# Designing a minibinder against LptC

The target is LptC, the periplasmic protein of the LPS export ABC transporter of Gammaproteobacteria.

Target sequence: MIMRNLATLVLLAAAVLTSWLAWQLRPRPAPDVPGPPRSDYSLDNYELVVLDEQGTESFTVRGPILSRDPNTSEWFLNDPRFSFPGTADEPWLAQAQSGWVSAHADEVRLQRDVRVLGPLQPDGDRARLNTAAIAVFPKQNLARSTDTVTITRGASILRGRGMETNFQTHQFTLFSEVRARYELH

Starting binder sequence: DDYIFVIARTRLSDGSYVLMLLLFDGVVLRRYEARSEEESEEVMRQLREEQRELYRELKEEEQ

Predicted starting complex, target first:
């Protein structure tokens, strides 16, 4: 099962890369108008720091491949790794198999095998969250999911369907089907 | 108007870097090259300063 799932993911990634390479290599007419290039950007091995109006980091994303749609100004990301600012310079880290960023960076969607690490705590541990998909709203410091979410920290496991969290206040809510297992000491 | 700035860094196959300051809609405002990771970090710092200056200039032109 794990080997088949990995092989499937590799094949999907290869198909996306192959399609992207073929798109890059296809013949294109040259632009008629000279001037500074207004490039529709597509980046490999990238790091993007997205800034708010005050020049403060809204989020950072890294990954192997990013494409921007020139008509919609949306970003499409393969295997993205996001960093969202938290308190005390300890970020929330998120990764997934695919990502999407809306036209004004108002919403980030992570899909397929979403893994989130909360900020490193003084005891050296982090909360870990797994889910199928999550929507992040960086300007509101919010993240939401409508899927099953599993959160672990140490020996404690918390599960539910649907969640909302604020990654500045660290408030966290599970909406339904909540089940918890705690280790008493 | 809302200006969303992005600082982009990408590593080329020859080990050099391209760094850009751009608006989220794709308009490239600055482009630099760096030959090493150390030089790329200095350009990153320079681009953050240039972003602050450029934001002020764009805001003043709107008035």
């Amino acid at each position: 099962m794990i080997m088949r799932n990995l092989a499937t993911l590799v094949l999907l990634a290869a198909a996306v890369l192959t399609s992207w390479l073929a798109w890059q290599l296809r013949p294109r007419p040259a632009p008629d108008v000279p001037g500074p290039p207004r490039s529709d950007y597509s980046l490999d091995n990238y790091e993007l720091v997205v800034l708010d109006e005050q020049g403060t980091e809204s989020f950072t994303v890294r990954g192997p491949i990013l494409s921007r749609d020139p008509n919609t100004s949306e970003w499409f990301l393969n295997d993205p790794r996001f960093s969202f600012p938290g308190t005390a310079d300890e970020p929330w880290l998120a990764q997934a198999q695919s990502g999407w960023v809306s036209a004004h960076a108002d919403e980030v969607r992570l899909q397929r095998d979403v893994r989130v690490l909360g900020p490193l705590q003084p005891d050296g541990d982090r909360a870990r969250l797994n889910t199928a998909a999550i929507a992040v709203f960086p300007k509101q410091n919010l993240a939401r999911s409508t899927d099953t979410v599993t959160i672990t920290r140490g020996a404690s496991i918390l599960r539910g369907r649907g969640m909302e969290t604020n990654f500045q206040t660290h408030q966290f809510t599970l909406f339904s089907e909540v089940r918890a297992r705690y280790e008493l000491h | 108007d809302d200006y969303i700035f992005v600082i982009a860094r990408t590593r080329l196959s020859d080990g050099s870097y391209v760094l850009m300051l751009l608006l989220f809609d794709g308009v490239v405002l600055r482009r630099y090259e760096a030959r090493s990771e150390e030089e790329s970090e200095e350009v990153m710092r320079q681009l953050r300063e240039e972003q602050r200056e450029l934001y002020r200039e764009l805001k003043e032109e709107e008035q």

Every structure and every change in binding described here is a computed prediction, not a measurement.

## Trial 1

Four binder mutations come together: isoleucine 4 to methionine, phenylalanine 5 to proline, aspartate 25 to proline and arginine 31 to glutamate. Ile4 rests on target His104, Phe5 pairs its backbone with target Leu51, and the Asp25 backbone hydrogen-bonds to target Arg68. Arg31 has no lasting contact.

Predicted binding deteriorates sharply, and the starting design remains the incumbent, the best so far. No reliable complex emerges. Proline lacks an amide hydrogen and could disrupt strand pairing at position 5, though no mutation is tested alone.

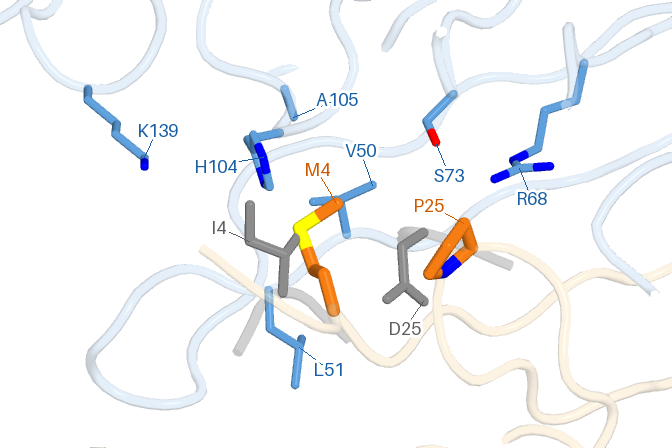
Isoleucine 4 to methionine and aspartate 25 to proline near target Leu51, Arg68 and His104, with old side chains gray, new ones orange and target residues blue. Only one of the repeated predictions is pictured each time, with dashes for its possible hydrogen bonds; only those that persist from model to model count as bonds in the text.

## Trial 2

The binder changes tyrosine 3 to methionine, valine 6 to alanine, phenylalanine 24 to aspartate and aspartate 25 to glutamate. On the target, Tyr3 grazes Glu53, Val6 lies against Leu48, Val50 and Trp75, Phe24 covers Trp75, Val101 and Ala103 through Ala105, and Asp25 bonds to Arg68.

In this variant, predicted recognition is intact but no better, so the incumbent stays. Met3 has no stable contact, Ala6 loses Trp75, and Glu25 keeps the backbone bond. Asp24 trades broad packing for a hydrogen bond to target His104, suggesting that the ring is dispensable.

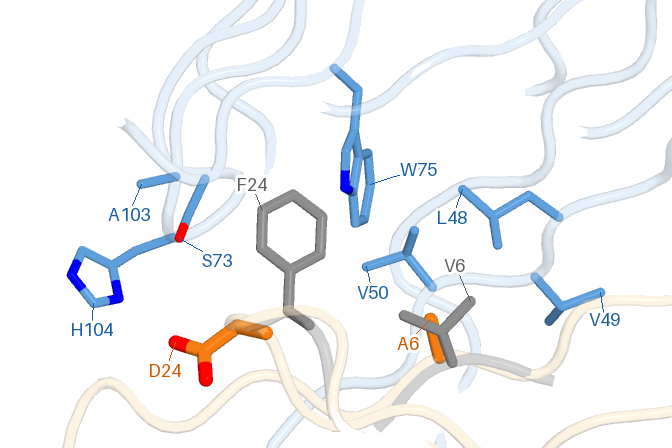
Phenylalanine 24 to aspartate and valine 6 to alanine, with target Leu48, Val50, Trp75 and His104.

## Trial 3

The mutation is aspartate 2 to histidine. This binder loop residue holds a negative charge near the likewise negative target Glu53.

The predicted outcome against the incumbent is a wash, and the mutation is dropped. His2 touches and hydrogen-bonds to Glu53, but contacts on a presumably flexible chain end may be worth little.

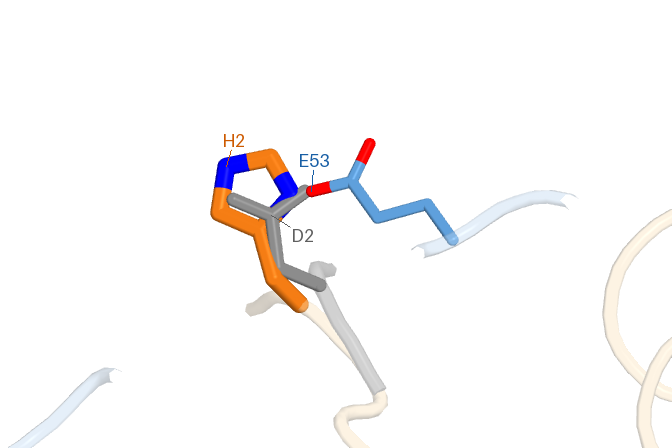
Aspartate 2 to histidine beside target Glu53, with the old binder laid onto the new pose.

## Trial 4

In the binder's first strand, arginine 11 goes to leucine. Arg11 only brushes target Asn45.

With leucine, the predicted affinity stays about where it was, and arginine is retained. Leu11 makes a main-chain hydrogen bond with Asn45, which probably depends little on the side chain.

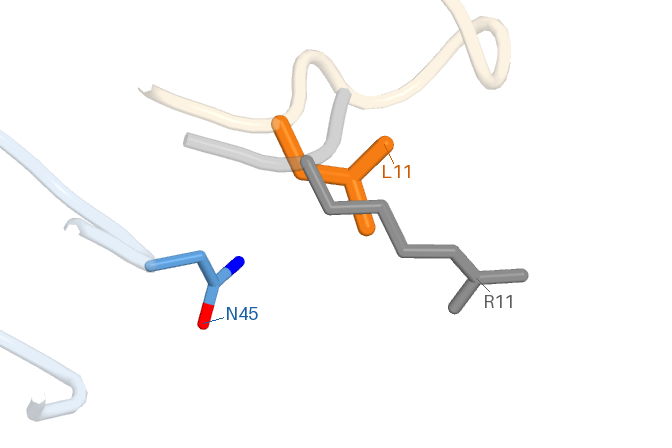
Arginine 11 to leucine beside target Asn45.

## Trial 5

The binder's valine 28 changes to leucine. From its loop, Val28 just reaches target Ser39.

Computed binding remains comparable, leaving the incumbent in place. Leu28 skims target Tyr41, and the backbone of binder Gly26 gains a hydrogen bond to that tyrosine. These additions appear too marginal to matter.

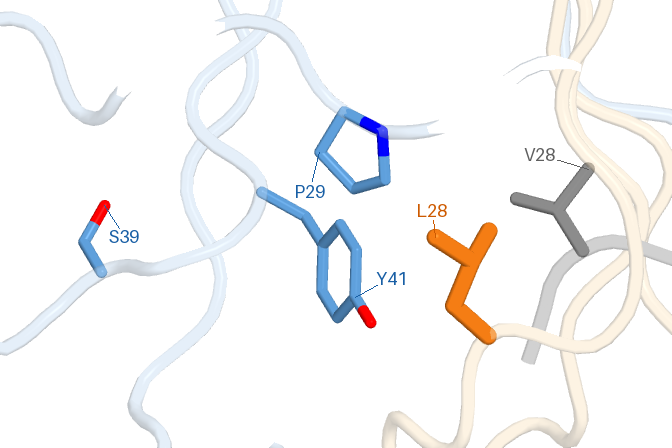
Valine 28 to leucine near target Ser39 and Tyr41.

## Trial 6

The mutation is threonine 10 to serine, in the binder's first strand. Thr10 hydrogen-bonds to the backbone of target Asp44.

In the serine variant, predicted recognition is better, and it becomes the incumbent. Ser10 keeps the bond, while binder Val6 loses touch with target Trp75. The contacts do not explain the gain, though shedding a methyl group may let the hydroxyl settle more easily.

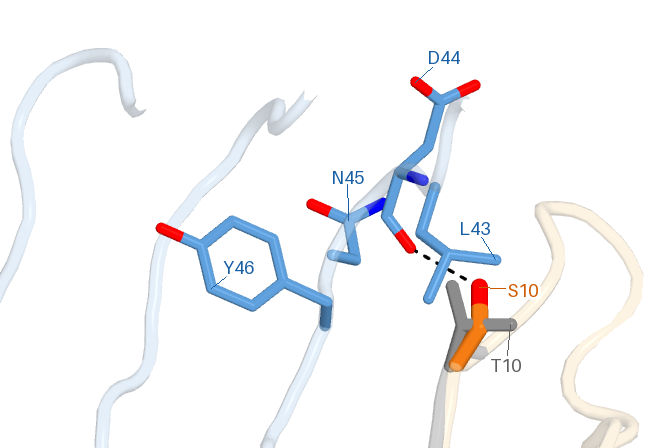
Threonine 10 to serine beside target Leu43 through Tyr46, with the old binder laid onto the new pose.

## Trial 7

The binder's phenylalanine 24 goes to methionine. The ring spreads over target Trp75, Val101, Ala103, His104 and Ala105.

Against the incumbent, the computed result is a wash, so phenylalanine stays. Met24 reaches only Trp75 and Ala105, again suggesting that the wider coverage adds little.

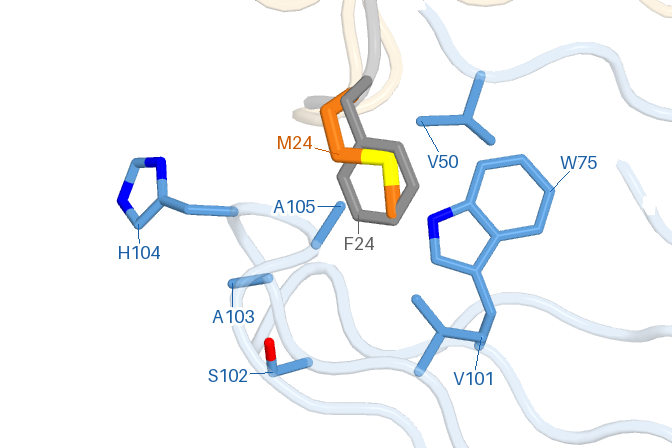
Phenylalanine 24 to methionine among target Trp75, Val101, His104 and Ala105.

## Trial 8

The binder changes isoleucine 4 to asparagine, methionine 20 to aspartate, valine 28 to proline and glutamine 51 to arginine. Ile4 now makes only glancing contacts, including target His104. Met20 rests on target Leu43, Val28 on target Tyr41, and the helical Gln51 on target Leu51.

With these mutations, the predicted affinity rises greatly, and all four enter the incumbent. The pose shifts. Asn4 hydrogen-bonds to the backbone of target His104, Asp20 bonds to target Tyr41, and Pro28 sits against that same ring. Arg51 lies across target Leu51 and Gly55 and bonds to the Glu53 backbone.

Binder Asp2 and Tyr3 also gain backbone bonds to Glu53, and binder Leu22 meets Tyr41. Polar anchoring at both ends of the paired strand may account for the gain, but no single mutation can take the credit.

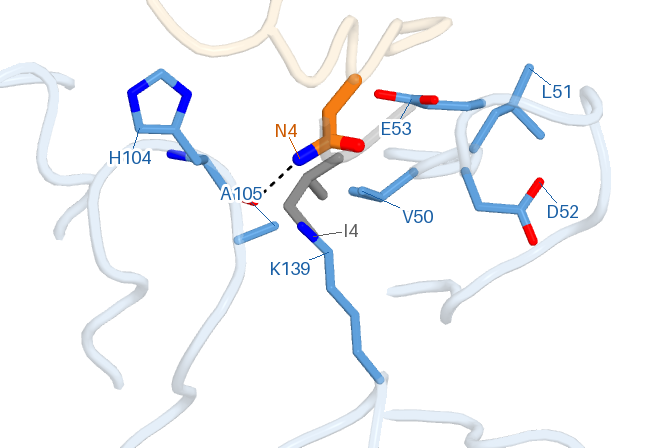
Isoleucine 4 to asparagine near target Glu53, His104 and Ala105.

## Trial 9

In the binder's helix, arginine 51 goes to lysine. Arg51 contacts target Leu51 and Gly55 and hydrogen-bonds to the Glu53 backbone.

Predicted binding deteriorates greatly, and arginine is kept. Lys51 packs similarly but bonds to the Gly55 backbone instead. Binder Tyr55 picks up a bond to Glu53 and Phe5 packs against target Leu51, while Asp2 and Tyr3 lose their bonds. Charge is unchanged, so arginine's reach and flat guanidinium group probably matter.

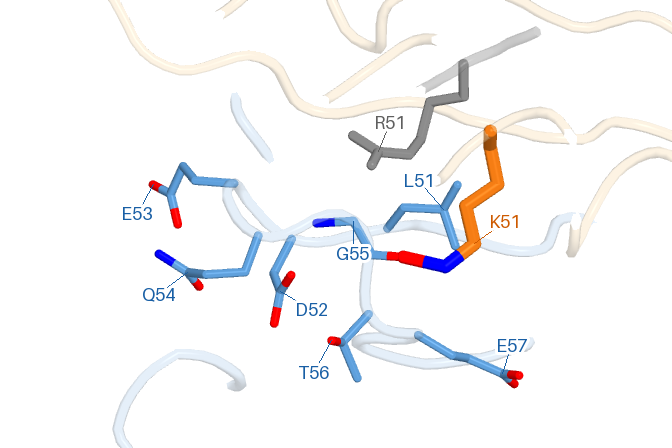
Arginine 51 to lysine beside the target stretch from Leu51 to Glu57.

## Trial 10

The binder mutations are serine 10 to arginine, arginine 31 to histidine, glutamate 33 to leucine and arginine 48 to histidine. Ser10 bonds to target Asp44, Arg31 grazes target Tyr41, and Arg48 grazes target Val49, Leu51 and Gly55. Glu33 has no consistent partner.

In this variant, predicted recognition is far poorer, and the incumbent stands. Arg10 leans on target Leu43 and Asp44 without serine's bond, His31 and Leu33 engage the target around Ala30, and His48 scarcely reaches target Leu51. Binder Asp20 loses its bond to Tyr41, and Tyr3 and Phe24 lose backbone bonds. The new contacts apparently cannot repay these losses, though the responsible mutation is unknown.

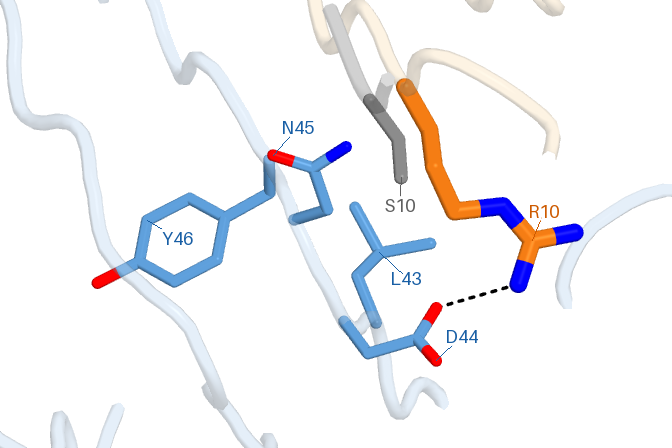
Serine 10 to arginine beside target Leu43 and Asp44.

## Trial 11

In the binder's second strand, leucine 22 goes to alanine. Leu22 nestles against target Tyr41 and Trp75.

The predicted outcome relative to the incumbent is a loss, so leucine stays. Ala22 holds no target contact, and binder Asp2 and Tyr3 lose their bonds to target Glu53. A methyl group is probably too short to reach the aromatic rings.

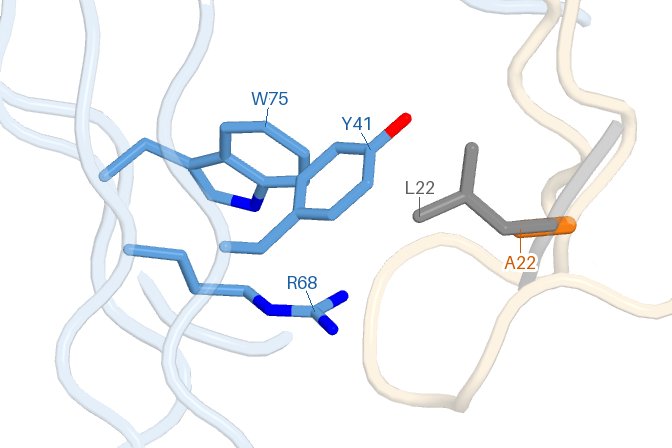
Leucine 22 to alanine near target Tyr41 and Trp75.

## Trial 12

The binder's glycine 26 changes to leucine. The backbone of this loop residue hydrogen-bonds to target Arg68.

With leucine, the expected affinity falls steeply, and glycine is retained. Leu26 keeps the bond, but binder Phe24 loses its own to Arg68 and Leu22 parts from target Trp75. The loop may need a conformation that glycine adopts more easily.

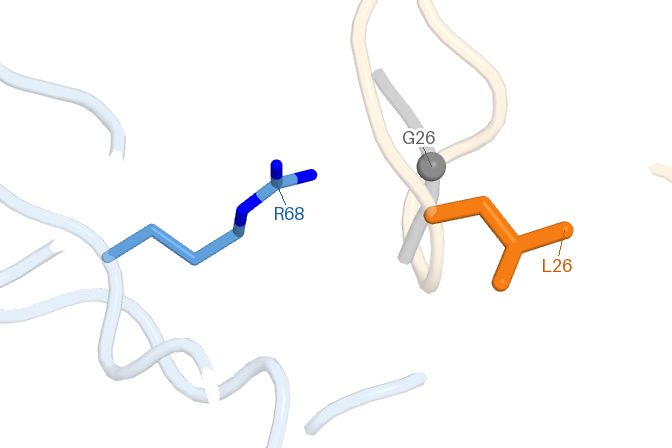
Glycine 26 to leucine beside target Arg68.

## Trial 13

Phenylalanine 24 to methionine returns, now in the binder from trial 8. Phe24 covers target Val50, Trp75, Val101 and Ala103 through Ala105, and its backbone bonds to Arg68 and Trp75.

Predicted binding improves, and Met24 joins the incumbent. It keeps the backbone bonds and packs against only Val50, Trp75 and Ala105. The contacts alone do not explain the gain, but a flexible side chain may suit the shifted pose. A mutation that is neutral in one background, as in trial 7, can help in another.

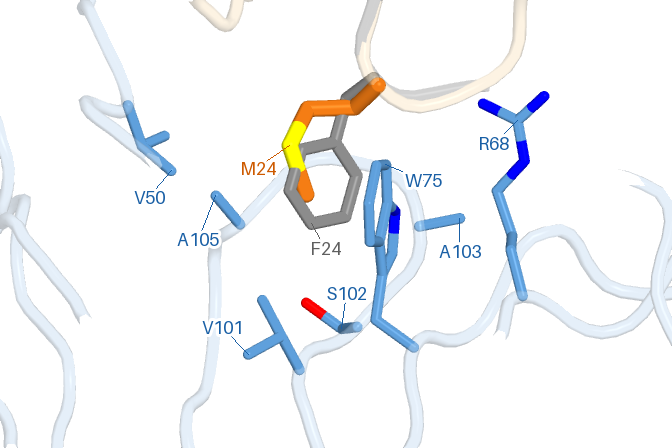
Phenylalanine 24 to methionine among target Val50, Arg68, Trp75 and Ala105.

## Trial 14

In the binder's first strand, alanine 8 goes to arginine. Ala8 sits against target Tyr41.

In the arginine variant, modelled recognition is much poorer, and alanine stays. Arg8 contacts target Leu48 and the pose moves. Binder Asp25 gains a backbone bond to target Arg68, but Val6, Ser10 and Asp20 lose their holds on target Val50, Asp44 and Tyr41, respectively. There seems to be no room for a long, charged side chain.

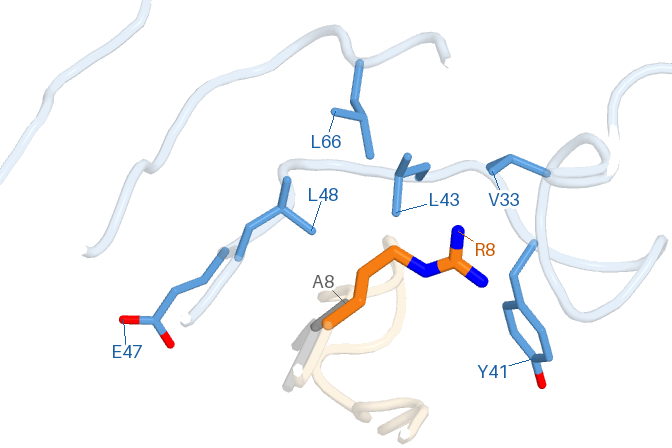
Alanine 8 to arginine among target Tyr41, Leu43 and Leu48.

## Trial 15

The binder's leucine 22 changes to methionine. In the incumbent, Leu22 rests on target Tyr41.

The computed outcome is a wash, and leucine remains. Met22 touches both Tyr41 and Trp75. Taken with trial 11, this suggests that a medium-sized hydrophobic side chain suffices.

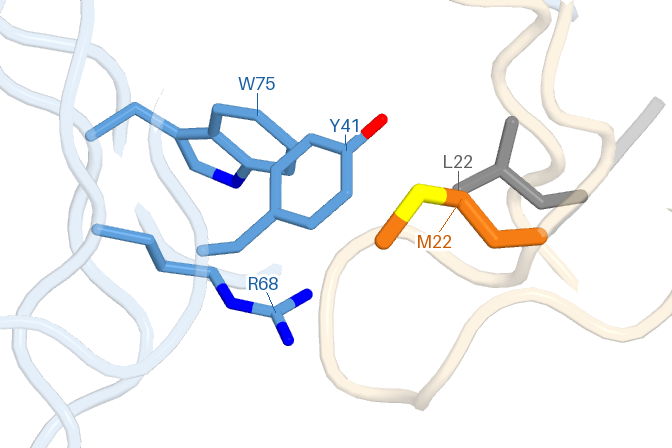
Leucine 22 to methionine near target Tyr41 and Trp75.

## Trial 16

The binder changes aspartate 1 to isoleucine, serine 10 to aspartate, leucine 22 to phenylalanine and tyrosine 55 to aspartate. On the target, Asp1 brushes Glu53 and His104, Ser10 bonds to Asp44, Leu22 meets Tyr41, and Tyr55 lies against Glu53.

With these mutations, the predicted affinity falls sharply, and none is kept. The complex cannot be placed with confidence. The new aspartates could be repelled by target Asp44 and Glu53, and Phe22 could crowd its site, but these effects cannot be separated.

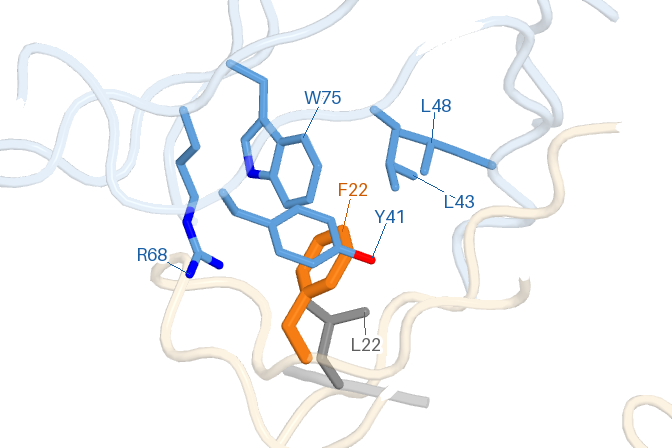
Leucine 22 to phenylalanine near target Tyr41 and Trp75, with the variant laid onto the earlier design's pose.

## Trial 17

The binder mutations are arginine 9 to isoleucine, proline 28 to methionine, arginine 48 to valine and arginine 51 to lysine. Arg9 pairs backbones and forms a salt bridge with target Glu47, and Pro28 rests on target Tyr41. Arg48 skims the target near Val49, while Arg51 contacts target Leu51 and Gly55.

Predicted binding deteriorates severely, so the incumbent holds. No dependable pose is found. Lysine 51 is harmful alone in trial 9, and isoleucine cannot form the salt bridge, so both are plausible contributors.

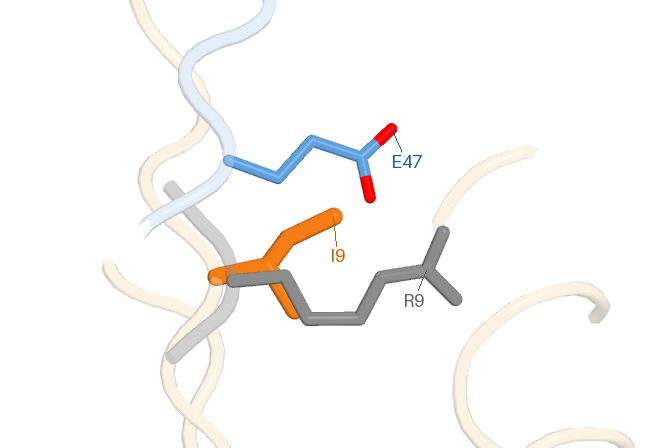
Arginine 9 to isoleucine beside target Glu47.

## What the predictions favor

The best design comes from trial 13 and carries Asn4, Ser10, Asp20, Met24, Pro28 and Arg51. Its modelled interface is confident, and it is predicted to bind far better than the starting design.

Final binder sequence: DDYNFVIARSRLSDGSYVLDLLLMDGVPLRRYEARSEEESEEVMRQLREERRELYRELKEEEQ

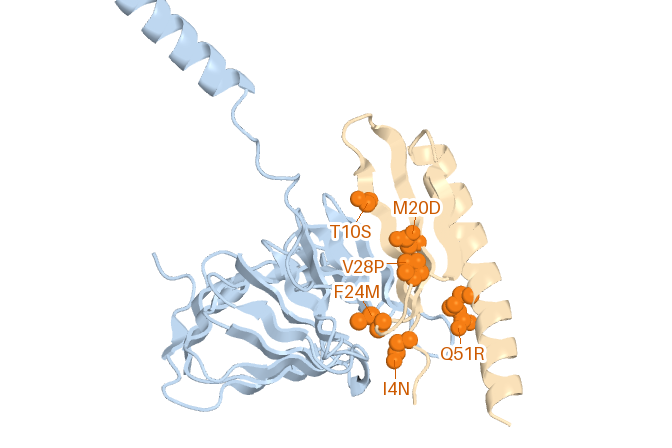
The final complex, with the target pale blue, the binder pale orange and side chains that differ from the start as orange spheres.

The predictions favor a binder strand laid along the target's own, with binder Phe5, Ile7, Arg9 and Arg11 pairing backbones with target Leu51, Val49, Glu47 and Asn45. Along it, Val6 meets target Leu48 and Val50, Arg9 complements Glu47, and a small hydroxyl at position 10 bonds to the Asp44 backbone.

Target Tyr41 gathers binder Ala8, Asp20, Leu22 and Pro28. Position 8 does best small, and position 22 suits leucine or methionine. Asp20 and Pro28, like Asn4 at target His104, are supported only as part of a group. Beside target Trp75 and Arg68, the models prefer methionine at binder position 24 in the final pose and glycine at 26. From the helix, arginine 51 is favored against target Leu51 and Gly55.

The predictions argue against arginine at binder position 8, alanine at 22, leucine at 26 and lysine at 51. Less certainly, since these appear only in combinations, they discourage proline in the paired strand, charged residues at 10, aspartate at 55 and removal of the Arg9 salt bridge.